The binder covers a surface of a DUF2470 domain-containing protein where a helix runs beside a set of β-strands and a short loop. The strands offer nonpolar side chains, the helix is largely polar, and acidic residues lie in and next to the loop.

Target sequence: MLRRPGRAGSAQPPARGRTRRDQYSGGMPHTFDDETLTGVLGHMNRDHSDDNLLIARAFSPIADVISATMTTFDGAAGQWHVITADGVEDVIQVPWPGGEIAERREVRREIVALYDAACARLGVDARPHD

The starting design, a 76-residue minibinder, is: NEARQRELERKFRRIAKAFQKFLKRAEAKRTEILFFILGRTLKALKRLLKGMNPKLRRKYMKVYKKLERQLERVMQ

The two are predicted to dock like this:
């Protein structure tokens, strides 16, 4: 329980869920090699850049996300750089829906799960996979 | 309506300012991630243009094209 409802009453943004500082669970999540990182990030940012935006809009604690770029990931979460409509930039972490992972095949599975969950939360019809 | 057009104009200006900050960082560091962020930011600016009326769109299309040319030059 990292979030406290009673403390959100001042100028704090609503639903600030996962900032860079909030991502640490105290464990050591799997670190992927450079080939896996480059391949997945390139694929997401070149071929699925709109999926990044949907995921960020669905799960970002920051409202009004208009740009999202996947910057890295590990066994616990994906990380996106976001820009809001007000020109504010931040970095968000979104935990993998299925929990911690260690294999590249699991990364693809979890990104698909995040995309599907994002579509459901936003009320958008998800496209068929593969 | 006119209030929505003023809002789109404000958003465009703010995001264009963020673009120029990223562009300076990309000139210095030249990482692939910074270039992805810049490309995505241009796409966001183009989306804002689509919501603008014809008068406002003509004004800000010129700004958009200037930013696009700046990015192209940095990438070379």
């Amino acid at each position: 329980m990292l979030r406290r409802p009673g403390r959100a009453g001042s100028a704090q943004p609503p639903a600030r869920g996962r900032t860079r500082r909030d991502q640490y669970s105290g464990g050591m999540p799997h670190t992927f090699d450079d080939e896996t990182l480059t391949g997945v990030l390139g694929h997401m940012n070149r071929d699925h850049s709109d999926d990044n935006l949907l995921i960020a809009r669905a799960f970002s604690p920051i409202a009004d996300v208009i740009s999202a770029t996947m910057t890295t990931f590990d066994g616990a979460a994906g990380q996106w750089h976001v820009i809001t409509a007000d020109g504010v930039e931040d970095v968000i972490q979104v935990p993998w829906p299925g929990g911690e992972i260690a294999e590249r095949r699991e990364v693809r599975r979890e990104i698909v799960a995040l995309y599907d969950a994002a579509c459901a939360r936003l009320g958008v019809d998800a496209r068929p996979h593969d | 309506n006119e209030a929505r057009q003023r809002e789109l104009e404000r958003k465009f200006r703010r995001i264009a300012k963020a673009f120029q900050k990223f562009l300076k960082r990309a000139e210095a560091k030249r990482t692939e991630i910074l270039f992805f962020i810049l490309g995505r930011t241009l796409k966001a600016l183009k989306r804002l243009l689509k919501g603008m009326n014809p008068k406002l769109r003509r004004k800000y299309m010129k700004v958009y094209k200037k930013l696009e040319r700046q990015l192209e030059r940095v990438m070379q």

Binder helix 1 faces the target's loop around A85 and D86 and the adjoining strands. Helix 2 spans the strands and the target's helix near N45 and R46. All structures and effects described here come from computation, and none has been measured experimentally.

## Design 1: I15L, F22I, I37L

Three hydrophobic residues change together. On helix 1, I15 rests on the target's I66 and A85, and F22 on its H81, I83 and E89. On helix 2, I37 meets target T69 and H81. The design underperforms the start in silico by a wide margin and has no reliable pose. Side-chain shape probably matters here, though no single mutation can be blamed.

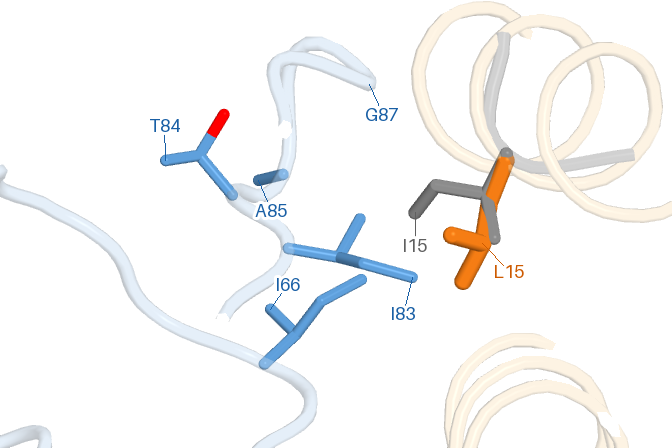
I15L overlaid on the parent pose, with the old side chain gray, the new one orange, and target residues including I66 and A85 blue. These views use one predicted model apiece and draw its polar contacts as dashes; some don't hold up in repeat predictions, and the text doesn't count them.

## Design 2: I15M

Methionine replaces the isoleucine lying against target I66 and A85. In silico, this greatly underperforms the start. The binder cannot be placed with confidence, suggesting that a long, flexible chain substitutes poorly for a compact, branched one.

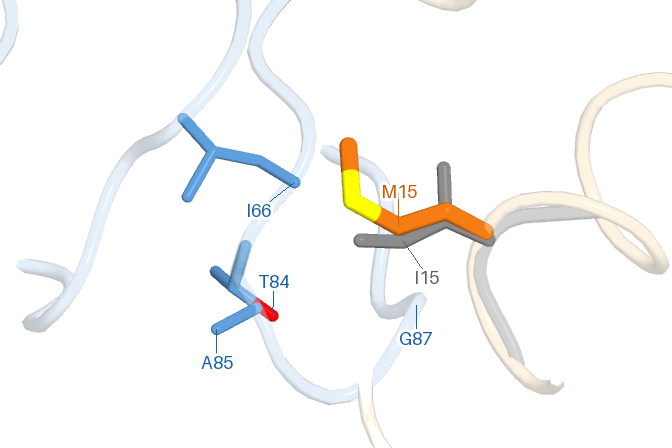
I15M on the parent pose, near target I66 and A85.

## Design 3: F22I

This mutation removes the ring that covers target H81, I83 and E89. The result heavily underperforms the start in silico. No dependable pose emerges, perhaps because isoleucine spans less of the strand surface.

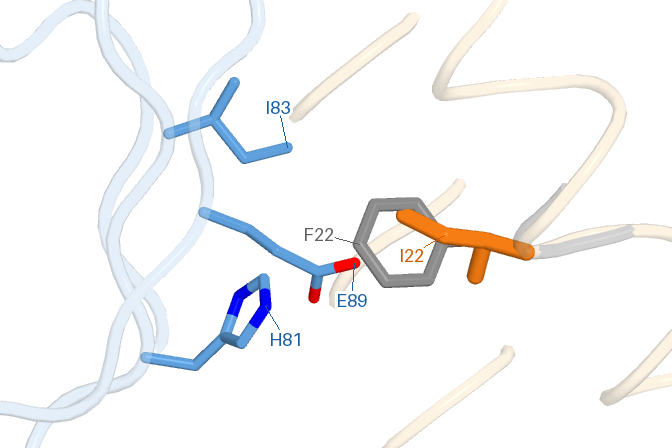
F22I on the parent pose, beside target H81, I83 and E89.

## Design 4: I33S

On helix 2, I33 sits against target T71 and becomes serine. The design underperforms the start severely in silico, and its placement is uncertain. A small polar residue probably leaves the threonine's methyl group uncovered.

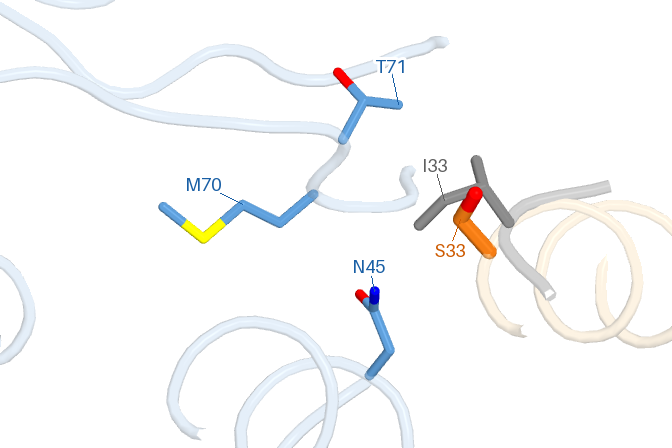
I33S with target N45, M70 and T71.

## Design 5: R40Q

Glutamine replaces R40 of helix 2, which lies against target S49 and S67, hydrogen-bonds to S49 and forms a salt bridge with target D50. This design strongly outperforms the start in silico and is carried forward.

Q40 only grazes target N45, S49 and S67 through T69, while binder R47 gains a hydrogen bond to the backbone of target I66. A shorter, neutral side chain may let the helix settle against the strand, outweighing the lost salt bridge.

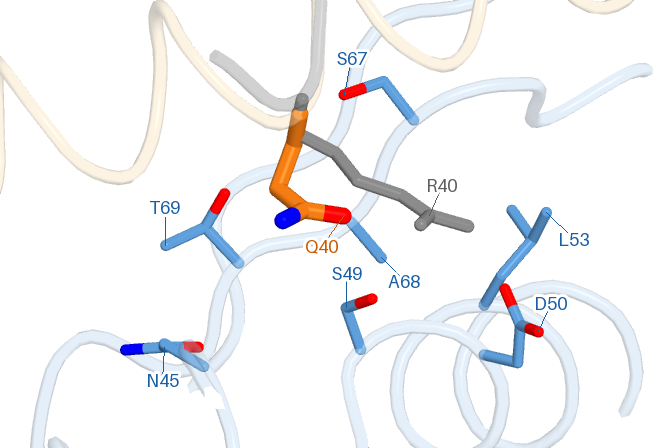
R40Q among target N45, S49, D50 and S67.

## Design 6: R14V

With Q40 in place, valine replaces R14 of helix 1, which leans on target D86 and pairs with its charge. The variant outperforms design 5 in silico and becomes the best design so far. V14 still touches D86, without the salt bridge. An exposed ion pair may be worth little, but the contacts do not explain the gain.

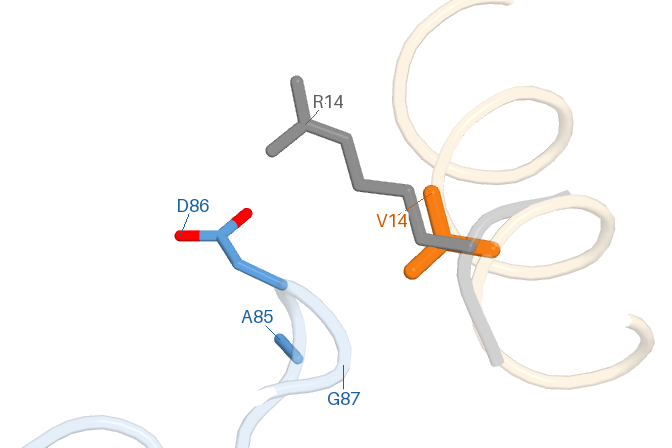
R14V beside target A85, D86 and G87.

## Design 7: F22I

Isoleucine again replaces the ring over target H81, I83 and E89, now alongside V14 and Q40. It greatly underperforms design 6 in silico. With no reliable pose, this background also appears to depend on the ring's broad contact.

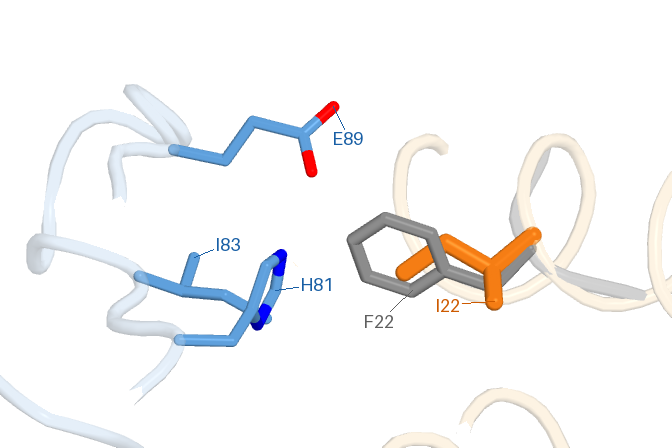
F22I on the parent pose, facing target H81, I83 and E89.

## Design 8: I15T, F36D, R47I

In the best design so far, I15 brushes target I66 and the loop region, and F36 of helix 2 covers target G42, N45 and R46. R47 bonds to the backbone of target I66, close to the like charge of target R57. Mutating all three gives a design that underperforms sharply in silico.

T15 touches target I66 and V14 gains target G87, but D36 keeps only N45, and I47 has no lasting partner. Lost nonpolar surface and the missing backbone bond may both contribute.

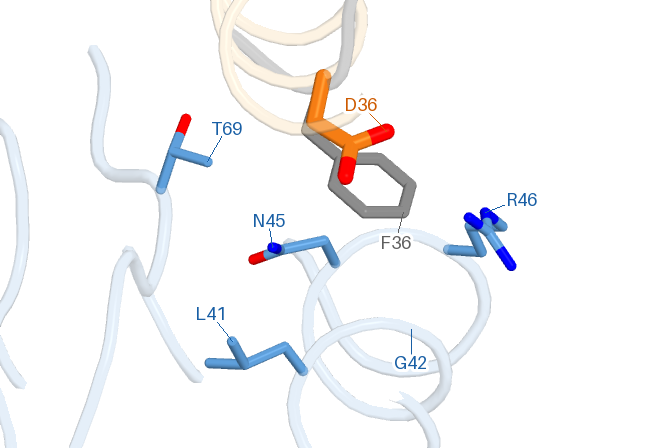
F36D near target G42, N45 and R46.

## Design 9: K11L, F36K, T41Y

Before mutation, K11 of helix 1 rests on target A85, F36 lies on the target's helix, and T41 of helix 2 skims target S67 and I83. In silico the combination underperforms design 6 by far, and no trustworthy pose results. Tyrosine may crowd the strands, or lysine may repel target R46, but these effects are not separated.

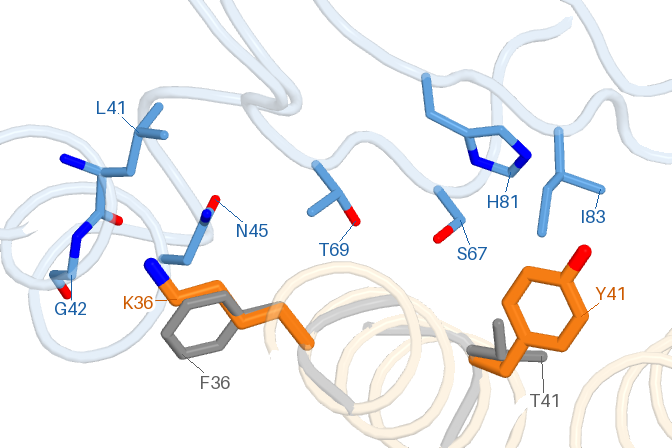
F36K and T41Y on the parent pose, with target N45, S67 and I83.

## Design 10: K21R

K21 of helix 1, salt-bridged to target E89, becomes arginine. The design matches design 6 in silico, or nearly so, and is not kept. R21 instead hydrogen-bonds to the backbone of target G87, and binder R47 no longer sits near target R57. The exchanged polar contacts seem to be of similar worth.

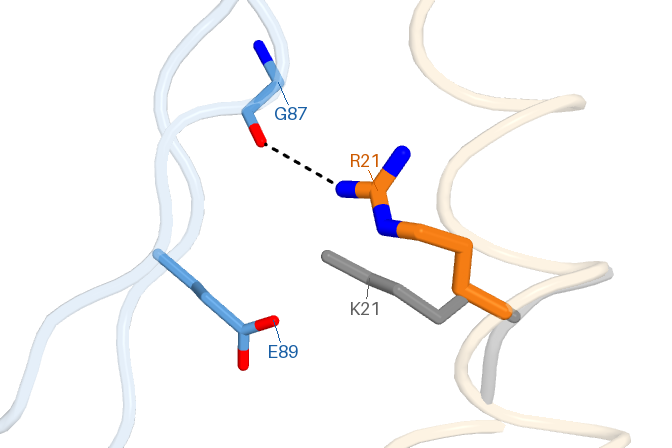
K21R with target G87 and E89.

## Design 11: F36M

Methionine takes the place of the ring on target G42, N45 and R46. Performance in silico is essentially unchanged, and design 6 remains the best design so far.

M36 retains only N45, and binder E32 loses its salt bridge to target R46. In possible compensation, binder Q40 gains hydrogen bonds to target S49 and S67, binder K43 bonds to the backbone of target R46, and binder R47 is clear of target R57.

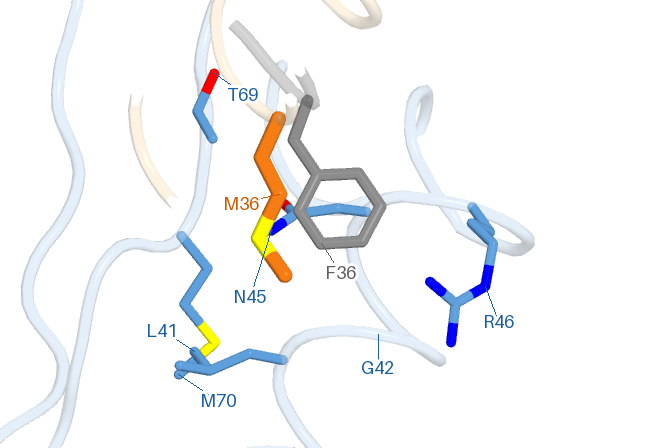
F36M beside target G42, N45 and R46.

## Design 12: F36I

The same ring on the target's helix now becomes isoleucine, and the design underperforms design 6 in silico. Like methionine, I36 keeps only target N45, and the bridge from binder E32 to target R46 disappears. Here, however, no new hydrogen bonds form. The rigid β-branched chain may adapt less readily to this surface.

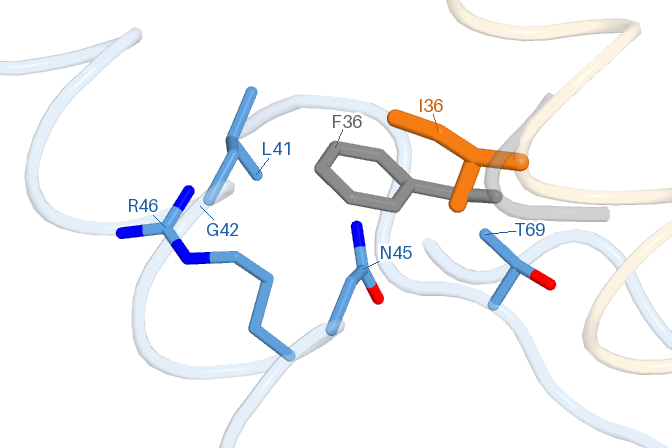
F36I beside target G42, N45 and R46.

## Design 13: F22N, A44R, L48A

These mutations alter F22, over target H81, I83 and E89, and the helix 2 residues A44 and L48, both against target I66. Relative to design 6, the variant underperforms greatly in silico. Its pose is unresolved. A polar residue at 22, crowding at 44 and a gap at 48 could each spoil the hydrophobic packing.

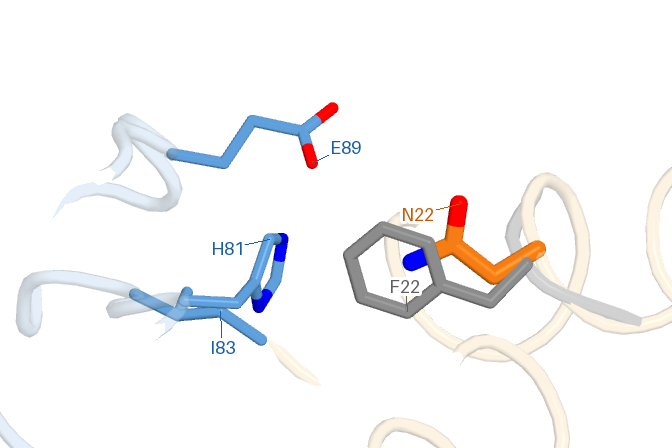
F22N on the parent pose, near target H81, I83 and E89.

## Design 14: F22L, R25Y, E32Q

Here the ring over target H81, I83 and E89 changes along with two salt-bridging residues: R25 of helix 1, paired with target E89, and E32 of helix 2, paired with target R46. The design heavily underperforms design 6 in silico.

The binder is modelled in a different pose, with L22 on target A117, Y25 against target G98, R109 and E110, and Q32 lacking a steady partner. This shift suggests that the mutations together undermine the original fit.

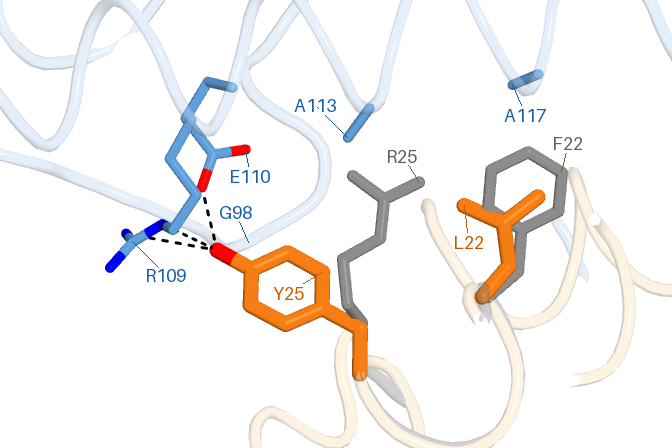
R25Y and F22L near target R109, E110 and A117, with the earlier binder overlaid on this design's pose.

## Design 15: K11E, I15V, I33Q

In the parent, K11 contacts target A85, I15 lightly meets target I66 and the loop region, and I33 covers target T71. The triple mutant underperforms design 6 in silico by a large margin and lacks a convincing pose. Glutamate may repel target D86, and the other mutations disturb positions that were sensitive in designs 2 and 4.

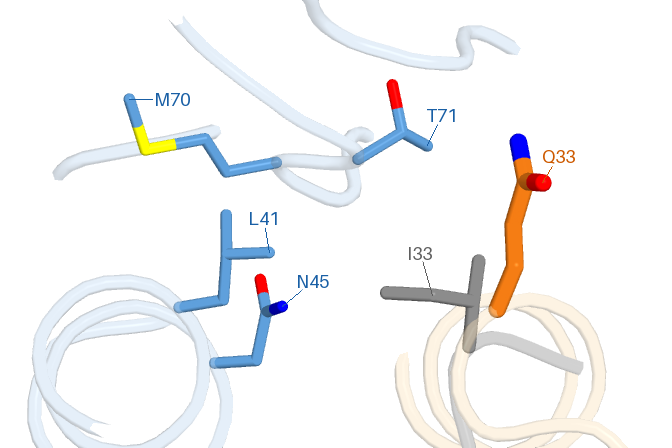
I33Q on the parent pose, with target N45, M70 and T71.

## Design 16: V14K, K21R, F22I

All three sites lie on helix 1, where V14 touches target D86, K21 pairs with target E89, and F22 covers target H81, I83 and E89. The combination outperforms design 6 in silico and becomes the best design so far.

K14 stays against D86, and I22 keeps only E89. R21 now both bridges to E89 and bonds to the backbone of target G87, while binder R47 is no longer near target R57. Since F22I alone is very costly and K21R alone is neutral, the mutations appear to depend on one another. The smaller I22 may give arginine room to reach both partners, though K14 could also contribute.

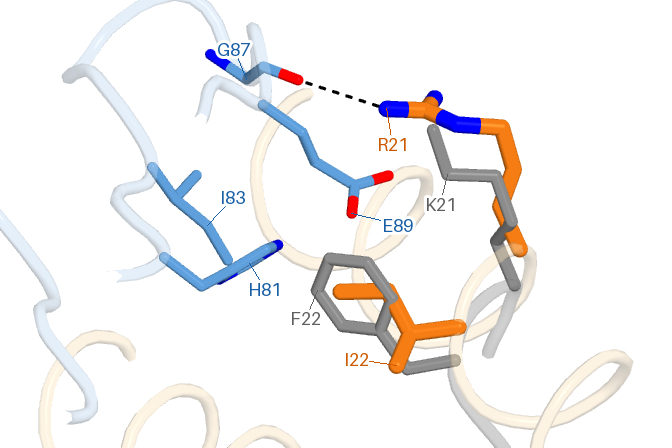
F22I and K21R with target H81, I83, G87 and E89.

## Design 17: R25M

Methionine replaces R25, which forms a salt bridge with target E89. In silico, the variant severely underperforms design 16. It cannot be reliably positioned, which suggests that this charge pair helps anchor helix 1.

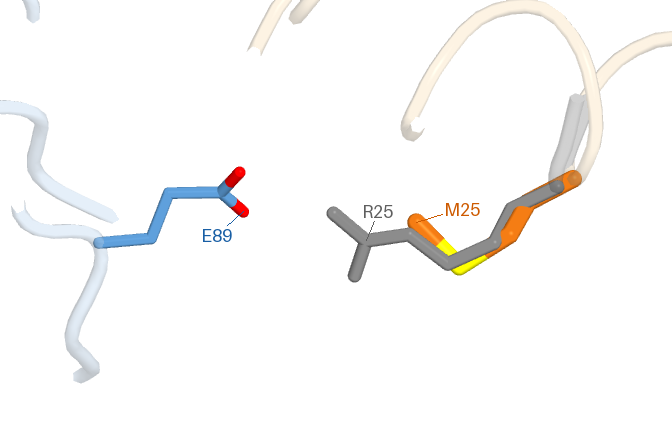
R25M beside target E89.

## What the target favors

Design 16 is the best overall. It differs from the start by R14K, K21R, F22I and R40Q, far outperforms it in silico, and has a confidently predicted interface.

Its sequence is: NEARQRELERKFRKIAKAFQRILKRAEAKRTEILFFILGQTLKALKRLLKGMNPKLRRKYMKVYKKLERQLERVMQ

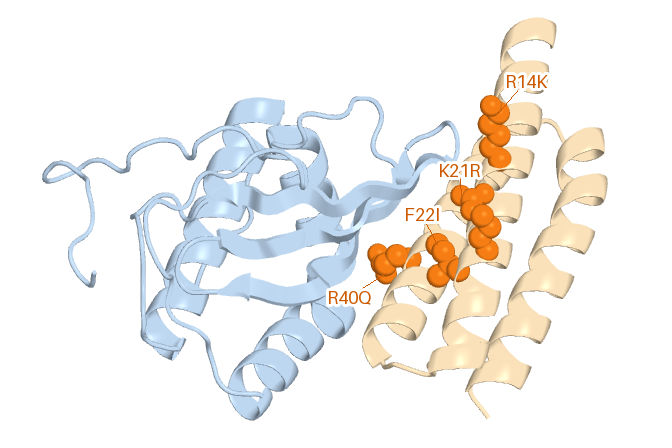
The final complex, with the target pale blue, the binder pale orange, and side chains that differ from the start as orange spheres.

Over the strands, the predictions favor closely fitted, mostly nonpolar side chains: binder I15 on target I66 and A85, I33 on target T71, I37 on target T69 and H81, and the small T41 and A44 on target I83 and I66. Single mutations argue against methionine at 15 and serine at 33. The case against bulk at 41 and 44 rests only on combined mutations.

Along the target's helix, they favor phenylalanine or methionine over isoleucine at binder position 36, and both designs with a charge there fare poorly. Glutamine is preferred to arginine at 40, with binder R47 reaching the backbone of target I66.

At the acidic edge, they favor binder R21 and R25 directed at target E89, whereas position 14 needs no salt bridge to target D86. Avoid removing the charge at 25, and keep phenylalanine at 22 unless its neighbors change too: isoleucine is favored there only in the company of K14 and R21.